The site on this bacterial Cupin 2 conserved barrel domain protein is mostly loops, where nonpolar side chains lie among histidines, acidic residues and backbone groups. A binder has to cover the greasy surfaces without stranding the polar ones away from water or a hydrogen-bond partner. Everything said here about structures and binding comes from computed predictions, not measurements.

Target sequence: MNGFAALLENGSIMSQGREISTADIEWTPAAFPGVQLKHLLKAVDTDGRFSIHLVRVRDGHEIGDHAHATQHELHQVIEGFGLCVLSDREIDYAPGSCAVMPQGARHRVVAQGGDLHLLATFVPALL

Starting binder, a 125-residue nanobody: QVQLVESGGGSVQAGGSLRLSCAASGRTLSNYWMAWFRQAPGKERENVAVIGPGGGGAYYAESVKGRFTISRDNAKNTVYLQMNSLKPEDTAVYYCAAFKDDDWYGGLIDNLDYWGQGTQVTVSS

Structure prediction before any mutation:
């Protein structure tokens, strides 16, 4: 059975009057080892109002402690398991987990027991 | 203008060690994340190690954990990569890069704030 991450990797986006296959969107390496993103919707798609990215954290890796000075961020876990450390709280990540990273709040995300996939939505758009 | 200049590359036998340096000029980068990337022929560029501002935490690719150590000297505006127990698979051009917190989700890796021009590391069996 294909998980939802695989469906998103091979799905479609309707934007600006065009349909774009997500299979044609490249995985882009992030600044933390073992972390890649597919930029599903960017500022050009939403008039700068939000962006959406499929994020993959390889098993044994993490998104290191950081904050976003100008965006709120929504995490939606779509596959895999992990841990989010948000300020002074630990949040168990599992498929269906949903968490808000408020603007300026420091956080890190750890993959546990396999690769972790999440959708990250930024308001306003990250890029 | 800001420049990142890598040095310390070269040829070494498997099992050997090298220490890479990345000296920054034109701007103090003490508030930046500093990273090492590498690119082997015919492969995509990969993040090898990253270290946070002010001596913050370091993160490593699984393939180099326990063998490589990233460090920084903010007084010298320099970041280092100590590479021990080198393997032929470590052969690549190694690049230094700098970015702020907001850039870690940046799109293509050429969108990071600053990149060096790279230094060749060759590990012979």
């Amino acid at each position: 059975m294909n998980g939802f991450a695989a469906l998103l990797e091979n799905g479609s986006i309707m934007s600006q009057g065009r349909e774009i296959s997500t299979a044609d969107i490249e995985w882009t390496p992030a600044a933390f080892p073992g972390v890649q993103l597919k930029h599903l919707l960017k500022a050009v798609d939403t008039d700068g109002r939000f962006s959406i990215h499929l994020v993959r954290v390889r098993d044994g890796h993490e998104i290191g402690d950081h904050a976003h000075a100008t965006q709120h961020e929504l995490h939606q876990v779509i596959e895999g398991f992990g841990l989010c450390v948000l300020s002074d709280r630990e949040i168990d990540y599992a498929p269906g987990s949903c968490a808000v990273m408020p603007q300026g709040a420091r956080h890190r995300v750890v993959a546990q027991g396999g690769d972790l996939h999440l959708l990250a939505t930024f308001v306003p758009a990250l890029l | 203008q800001v420049q990142l200049v890598e040095s310390g590359g070269g040829s070494v036998q498997a099992g050997g060690s090298l220490r890479l340096s990345c000296a920054a000029s034109g701007r103090t980068l003490s508030n930046y994340w500093m990273a090492w990337f590498r690119q082997a022929p015919g492969k995509e560029r990969e993040n090898v190690a990253v270290i946070g501002p002010g001596g913050g935490g370091a993160y490593y690719a699984e393939s180099v954990k326990g063998r490589f150590t990233i460090s920084r000297d903010n007084a010298k505006n320099t970041v280092y990569l100590q590479m021990n127990s080198l393997k032929p698979e470590d052969t690549a051009v190694y690049y230094c890069a700098a970015f702020k917190d907001d850039d870690w989700y940046g799109g293509l890796i050429d969108n990071l704030d600053y990149w060096g021009q790279g230094t060749q590391v060759t590990v012979s069996s």

Numbering runs sequentially along each chain, not by an antibody scheme. The starting design is the first baseline, and each step alters the best design so far. Initially, binder Trp33, Asn47, Val50, Tyr59 and Trp104 surround target Phe32, while CDR3 also reaches target His66 and His68.

With Y59W, in CDR2, the modelled complex seems far more loosely bound. Binder Tyr59 lies against target Phe32, Glu62 and Gly64 and hydrogen-bonds to the backbone of target Asp65. The variant cannot be placed reliably, so it is only an inference that the larger indole fits this space poorly. Tyrosine stays.

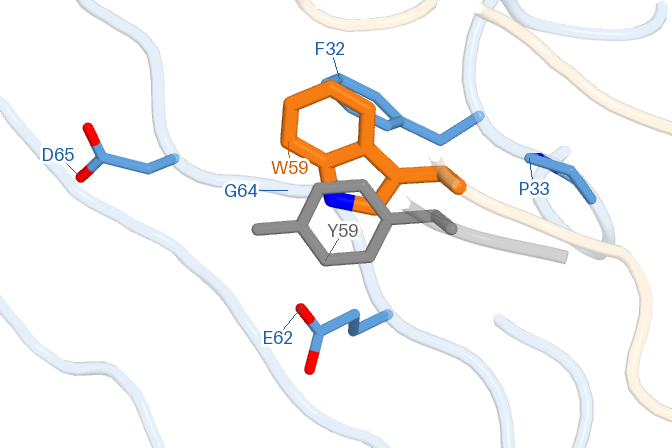
Y59W, with the old side chain gray, the new one orange, and target Phe32, Pro33, Glu62, Gly64 and Asp65 blue. These views use one predicted model apiece and draw its polar contacts as dashes; the text counts only contacts that most of the models share.

Next to the baseline, the CDR3 variant D101E/W104Q is predicted to bind better. Binder Glu101 keeps the aspartate's contact with target His66 and salt bridge to target Arg106, and adds a hydrogen bond to the target Ala67 backbone, plausibly through its longer reach. Binder Gln104 gives up much of tryptophan's coverage but still meets target Phe32 and His66, and its backbone bonds to that of target Ala31. Neither substitution can be credited alone, and both are carried forward.

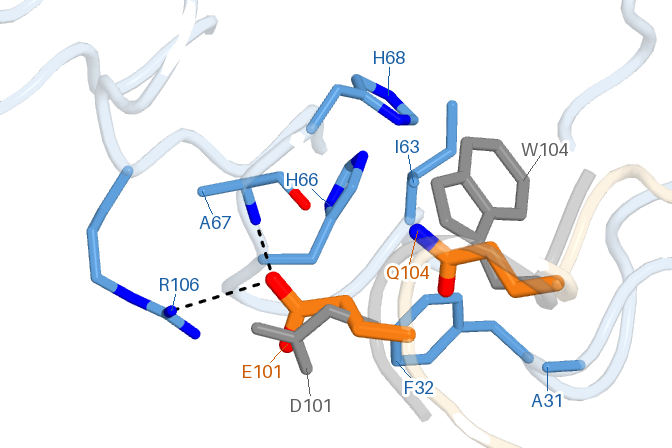
D101E/W104Q among target Ala31, Phe32, His66, Ala67 and Arg106.

Put simply, Y59N/E101G is expected to leave the binder sticking about as before. Binder Asn59 only grazes the loops that tyrosine rested on, and Gly101 loses the salt bridge, though its backbone bonds to target Ala67. The binder also shifts, bringing its Trp33 against target Gly64 and Asp65, with a hydrogen bond to the latter's backbone. That may make up for the missing tyrosine. The baseline is unchanged.

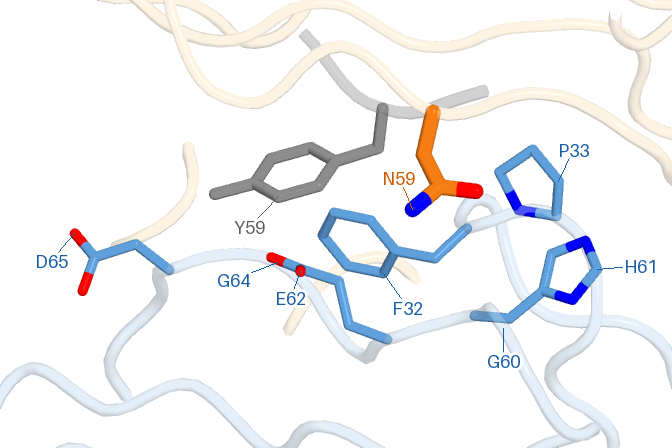
Y59N near target Phe32, Pro33, Glu62, Gly64 and Asp65.

With E101D/L108N, in CDR3, the computed complex seems more loosely bound. The shorter Asp101 holds none of glutamate's contacts with target His66, Ala67 and Arg106, and polar Asn108 only brushes target Thr28, where leucine rested. Either loss could matter, and the pair is dropped.

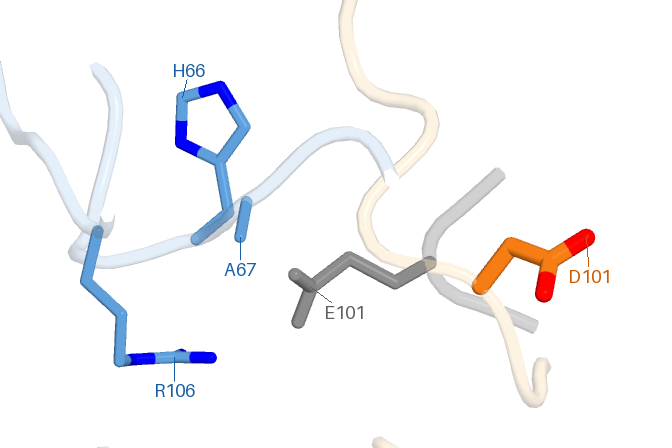
E101D beside target His66, Ala67 and Arg106.

Compared with the baseline, the V50Y/G107V variant is predicted to bind far worse. Binder Val50, in CDR2, sits against target Phe32, while Gly107, in CDR3, skims target Pro29. No dependable arrangement emerges for the variant, which is discarded. Both substitutions add bulk near the same target loop, so crowding is a possible cause.

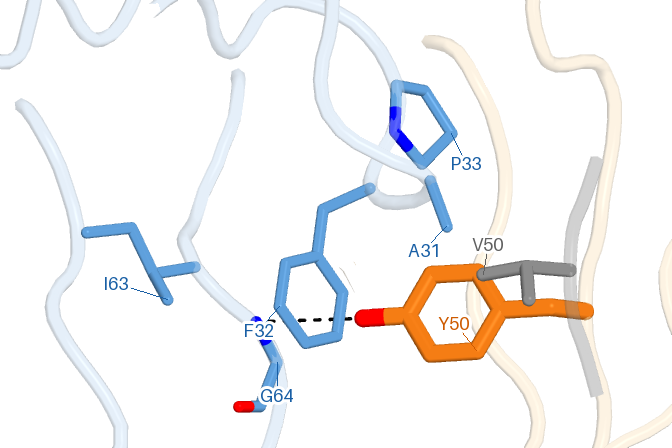
V50Y with target Ala31, Phe32, Pro33, Ile63 and Gly64.

In short, A58P leaves the modelled binder sticking much as before. Neither alanine nor proline at this CDR2 position makes lasting contact with the target. Binder Asn47 gains contact with target Phe32 but loses its hydrogen bond to the target Ala30 backbone, perhaps an even trade. Alanine is retained.

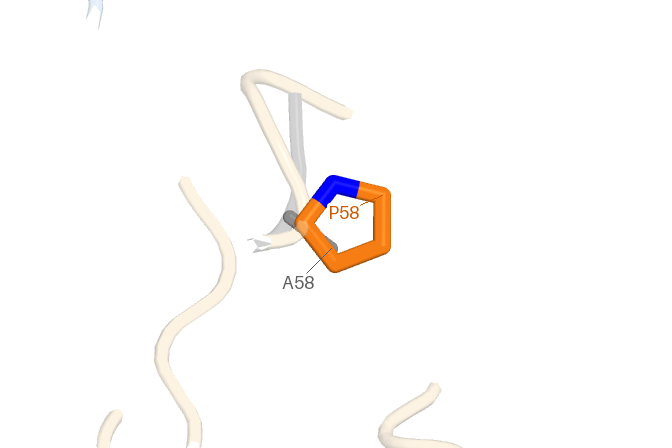
A58P, with no target residue near enough to be drawn.

With V50L, the predicted complex seems more loosely bound. Leucine keeps valine's contact with target Phe32 and adds target Ala31, while binder Tyr105 gains a hydrogen bond to target His66. These gains do not explain the decline. Compact valine may simply fit better, and it stays.

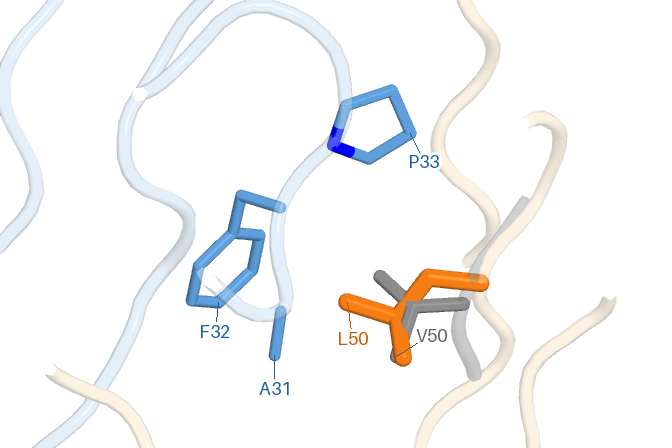
V50L beside target Ala31, Phe32 and Pro33.

Next to the baseline, the CDR3 variant Y105M/L108V is computed to bind better. Binder Tyr105 lies against target His68 and Phe122, whereas flexible Met105 settles on target Phe32 and His66. Binder residue 108 moves from target Thr28 to Leu127, and binder Asn47 regains target Phe32. Smaller nonpolar side chains may let the loop seat more comfortably, though their separate effects are unknown. Both join the baseline.

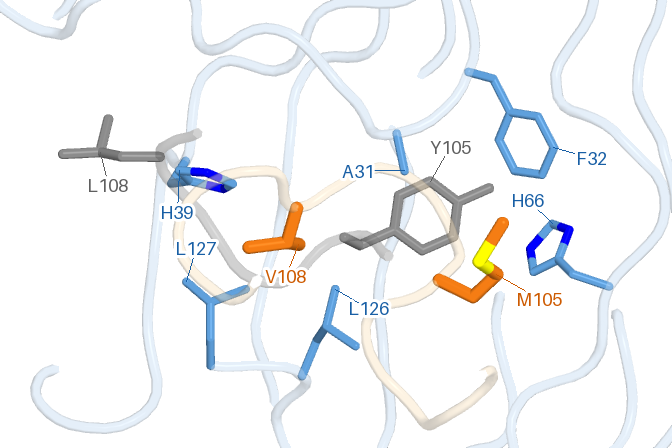
Y105M/L108V, with the old binder laid onto the new pose, near target Phe32, His66, Leu126 and Leu127.

Put simply, Q104W is predicted to leave the binder sticking about as tightly. Binder Gln104 by now rests on target Leu126. Restoring tryptophan recovers contacts with target Ala30, Phe32, Ile63 and His66, plus hydrogen bonds to His66 and the Ala31 backbone. However, binder Met105 leaves target Phe32 and His66 for Leu37, His53 and Phe122, and binder Val108 loses target Leu127. Trp104 and Met105 may compete for one surface. Glutamine stays.

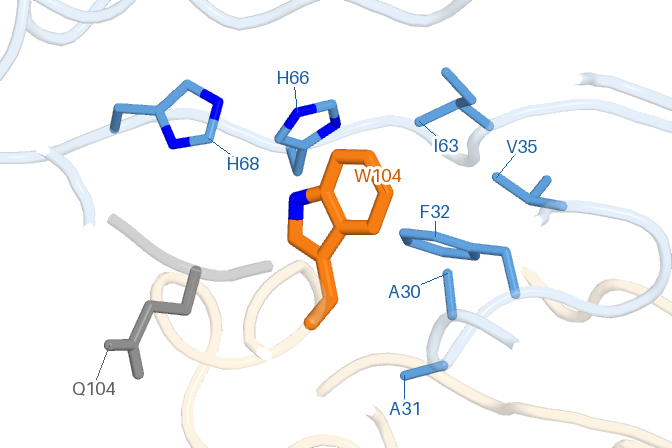
Q104W, with the old binder laid onto the new pose, among target Ala30, Ala31, Phe32, Ile63 and His66.

With G52L, in CDR2, the modelled complex seems more tightly bound. Glycine has no stable contact, and leucine only just reaches target Phe32 and Asp65. Elsewhere, binder Trp33 gains target Ala31 and binder Phe37 gains target Pro29, while binder Met105 leaves target Phe32 and His66 and binder Ile109 loses a backbone hydrogen bond to target Pro29. The benefit may therefore be indirect, through a reseating of the target loop. Leu52 is carried forward.

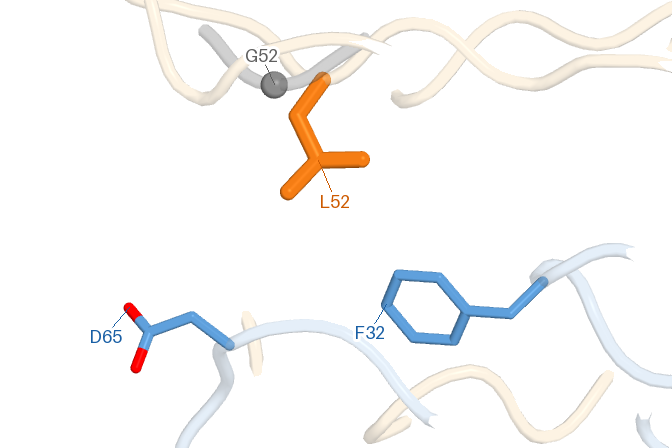
G52L next to target Phe32 and Asp65.

Against the baseline, the CDR3 variant F99Q/D103Q is expected to bind worse. Binder Phe99 covers target Ala31, a contact Gln99 does not keep, and binder Phe37 loses target Pro29. Gln103, unlike the uninvolved aspartate, meets target His68 and Ala69 and forms a backbone hydrogen bond with His68. The lost nonpolar cover may outweigh these gains, although the substitutions are not tested separately. Neither is kept.

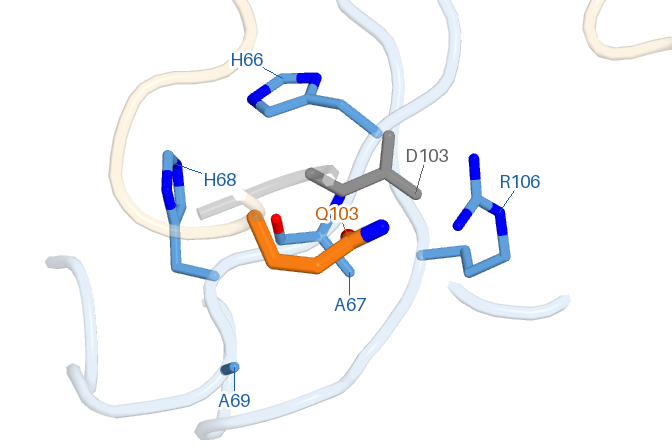
D103Q near target His66, Ala67, His68, Ala69 and Arg106.

In plain terms, G107V/V108L leaves the binder's predicted grip about the same. Binder Gly107 now shares a backbone hydrogen bond with target Ala31, which valine replaces with a nonpolar contact. Binder Val108 rests on target Leu126, whereas leucine only skims target Ala30. The rearrangement brings no evident advantage, and the baseline stands.

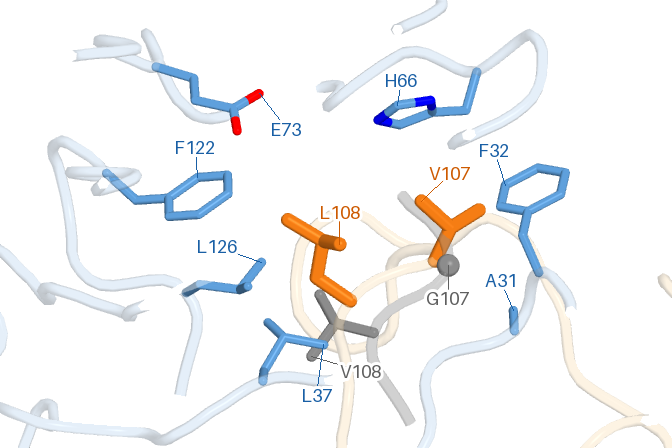
G107V/V108L with target Ala31, Phe32, Leu37, Phe122 and Leu126.

With Y59P, the computed complex seems far more loosely bound. Proline still touches target Phe32 but loses tyrosine's contacts with target Glu62 and Gly64 and its bond to the Asp65 backbone. Its small ring probably cannot span both target loops, and it may also strain the binder's backbone. It is not adopted.

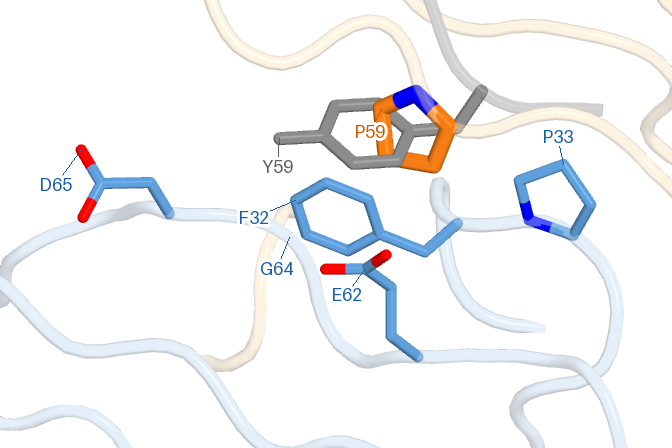
Y59P among target Phe32, Glu62, Gly64 and Asp65.

Next to the baseline, the Y59N/D103Y variant is predicted to bind far worse. Binder Asn59 touches target Phe32 and hydrogen-bonds to target Glu62, but lacks tyrosine's hold on target Gly64 and Asp65. Binder Tyr103, replacing an aspartate with no firm contact, merely brushes target Leu126 and Leu127. Unlike in the Y59N/E101G step, binder Trp33 gains no compensating contacts, which may explain the difference, though the baseline and accompanying substitution also differ. The pair is dropped.

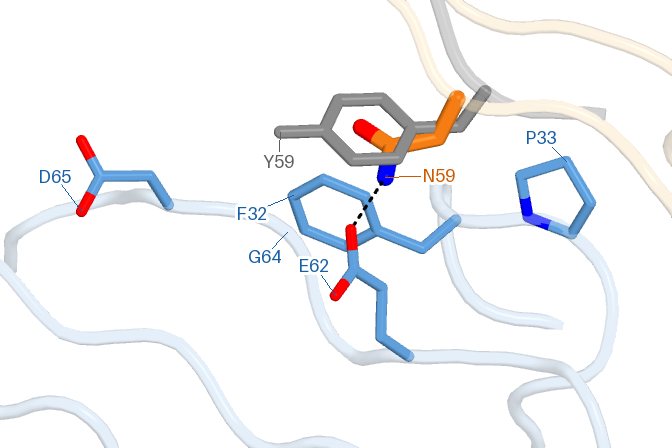
Y59N beside target Phe32, Glu62, Gly64 and Asp65.

Put simply, Y59G/Q104R is expected to make the binder stick far less tightly. Glycine removes the ring bridging the target loops, while arginine adds a long, charged side chain where binder Gln104 lightly touches target His68 and its surroundings. The variant has no trustworthy placement, so contacts cannot apportion the loss. The baseline remains.

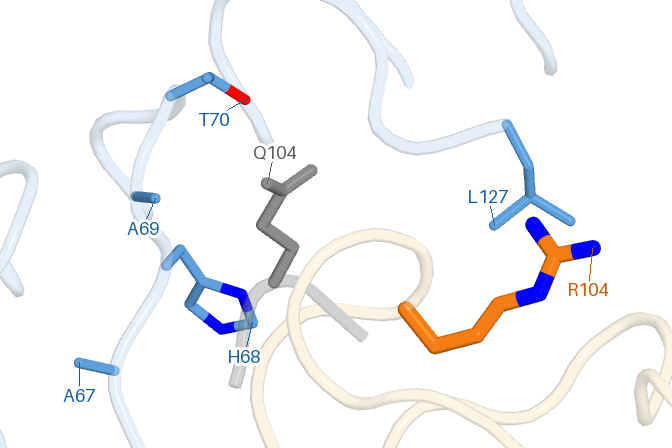
Q104R, with the variant laid onto the earlier design's pose, near target Ala67, His68, Thr70 and Leu127.

With Y59T, the modelled complex seems far more loosely bound. Threonine touches only target Pro33 in place of all tyrosine's partners. Binder Val50 also loses target Phe32, and binder Lys65 its hydrogen bond to the target Gly60 backbone, suggesting that this short side chain unsettles neighbouring contacts too. Tyrosine is retained.

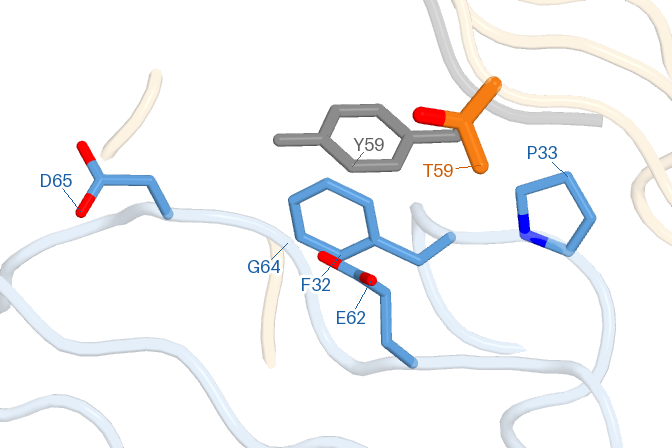
Y59T with target Phe32, Pro33, Glu62, Gly64 and Asp65.

Compared with the baseline, the Y59F/D103E variant is predicted to bind about equally well. Binder Phe59 preserves the ring contacts with target Phe32, Glu62 and Gly64 but has no hydroxyl to bond to the Asp65 backbone. Binder Glu103 scarcely reaches target His68, adding little over aspartate. This suggests that the ring matters more than the hydroxyl. The baseline is kept.

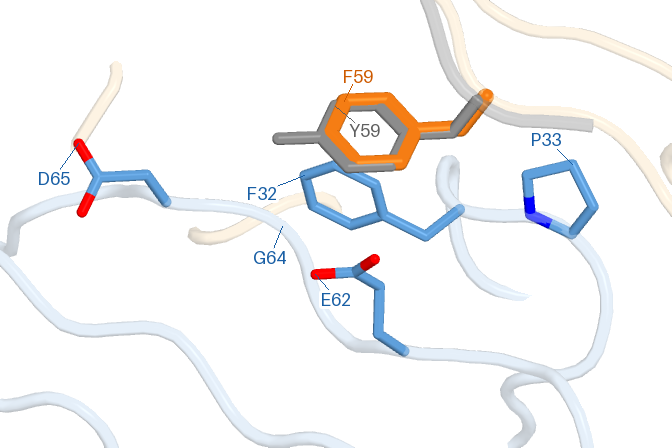
Y59F against target Phe32, Glu62, Gly64 and Asp65.

The best design overall carries G52L/D101E/W104Q/Y105M/L108V. It is predicted to bind far better than the start, and its interface is modelled with confidence.

Final sequence: QVQLVESGGGSVQAGGSLRLSCAASGRTLSNYWMAWFRQAPGKERENVAVILPGGGGAYYAESVKGRFTISRDNAKNTVYLQMNSLKPEDTAVYYCAAFKEDDQMGGVIDNLDYWGQGTQVTVSS

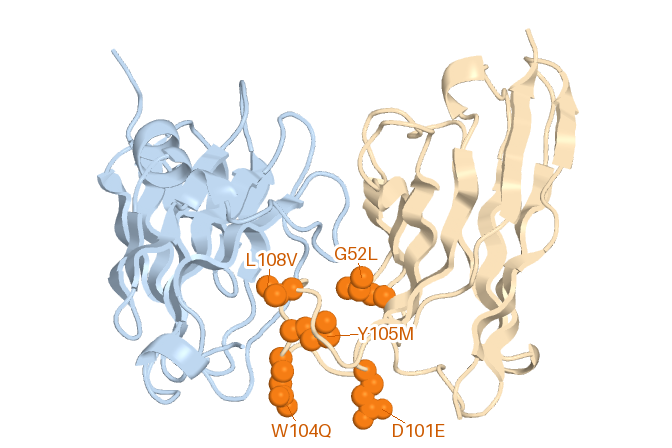
The whole final complex, with the target pale blue, the binder pale orange and side chains that differ from the start as orange spheres.

The predictions favor a binder that wraps the target loop from Pro29 to Pro33 in mostly nonpolar side chains, here Trp33, Phe37, Val50, Phe99 and Ile109. Binder Asn47 and Gly107 hydrogen-bond to that loop's backbone, while binder Glu62 and Lys65 bond to target His61 and Gly60, respectively. Binder position 59 does best with a six-membered aromatic ring spanning target Phe32, Glu62 and Gly64. Tryptophan and smaller residues there fare far worse, except in one asparagine variant with a shifted pose.

Elsewhere on the binder, the models favor compact valine at 50 and leucine over glycine at 52. In CDR3 they favor Glu101 with Gln104 and Met105 with Val108, but only as tested pairs, and of these only Val108 ends in steady contact, with target Leu126. They argue against enlarging position 50, removing the ring at 59 and, less certainly, making 99 polar. Extra contacts alone are no reason to expect tighter binding.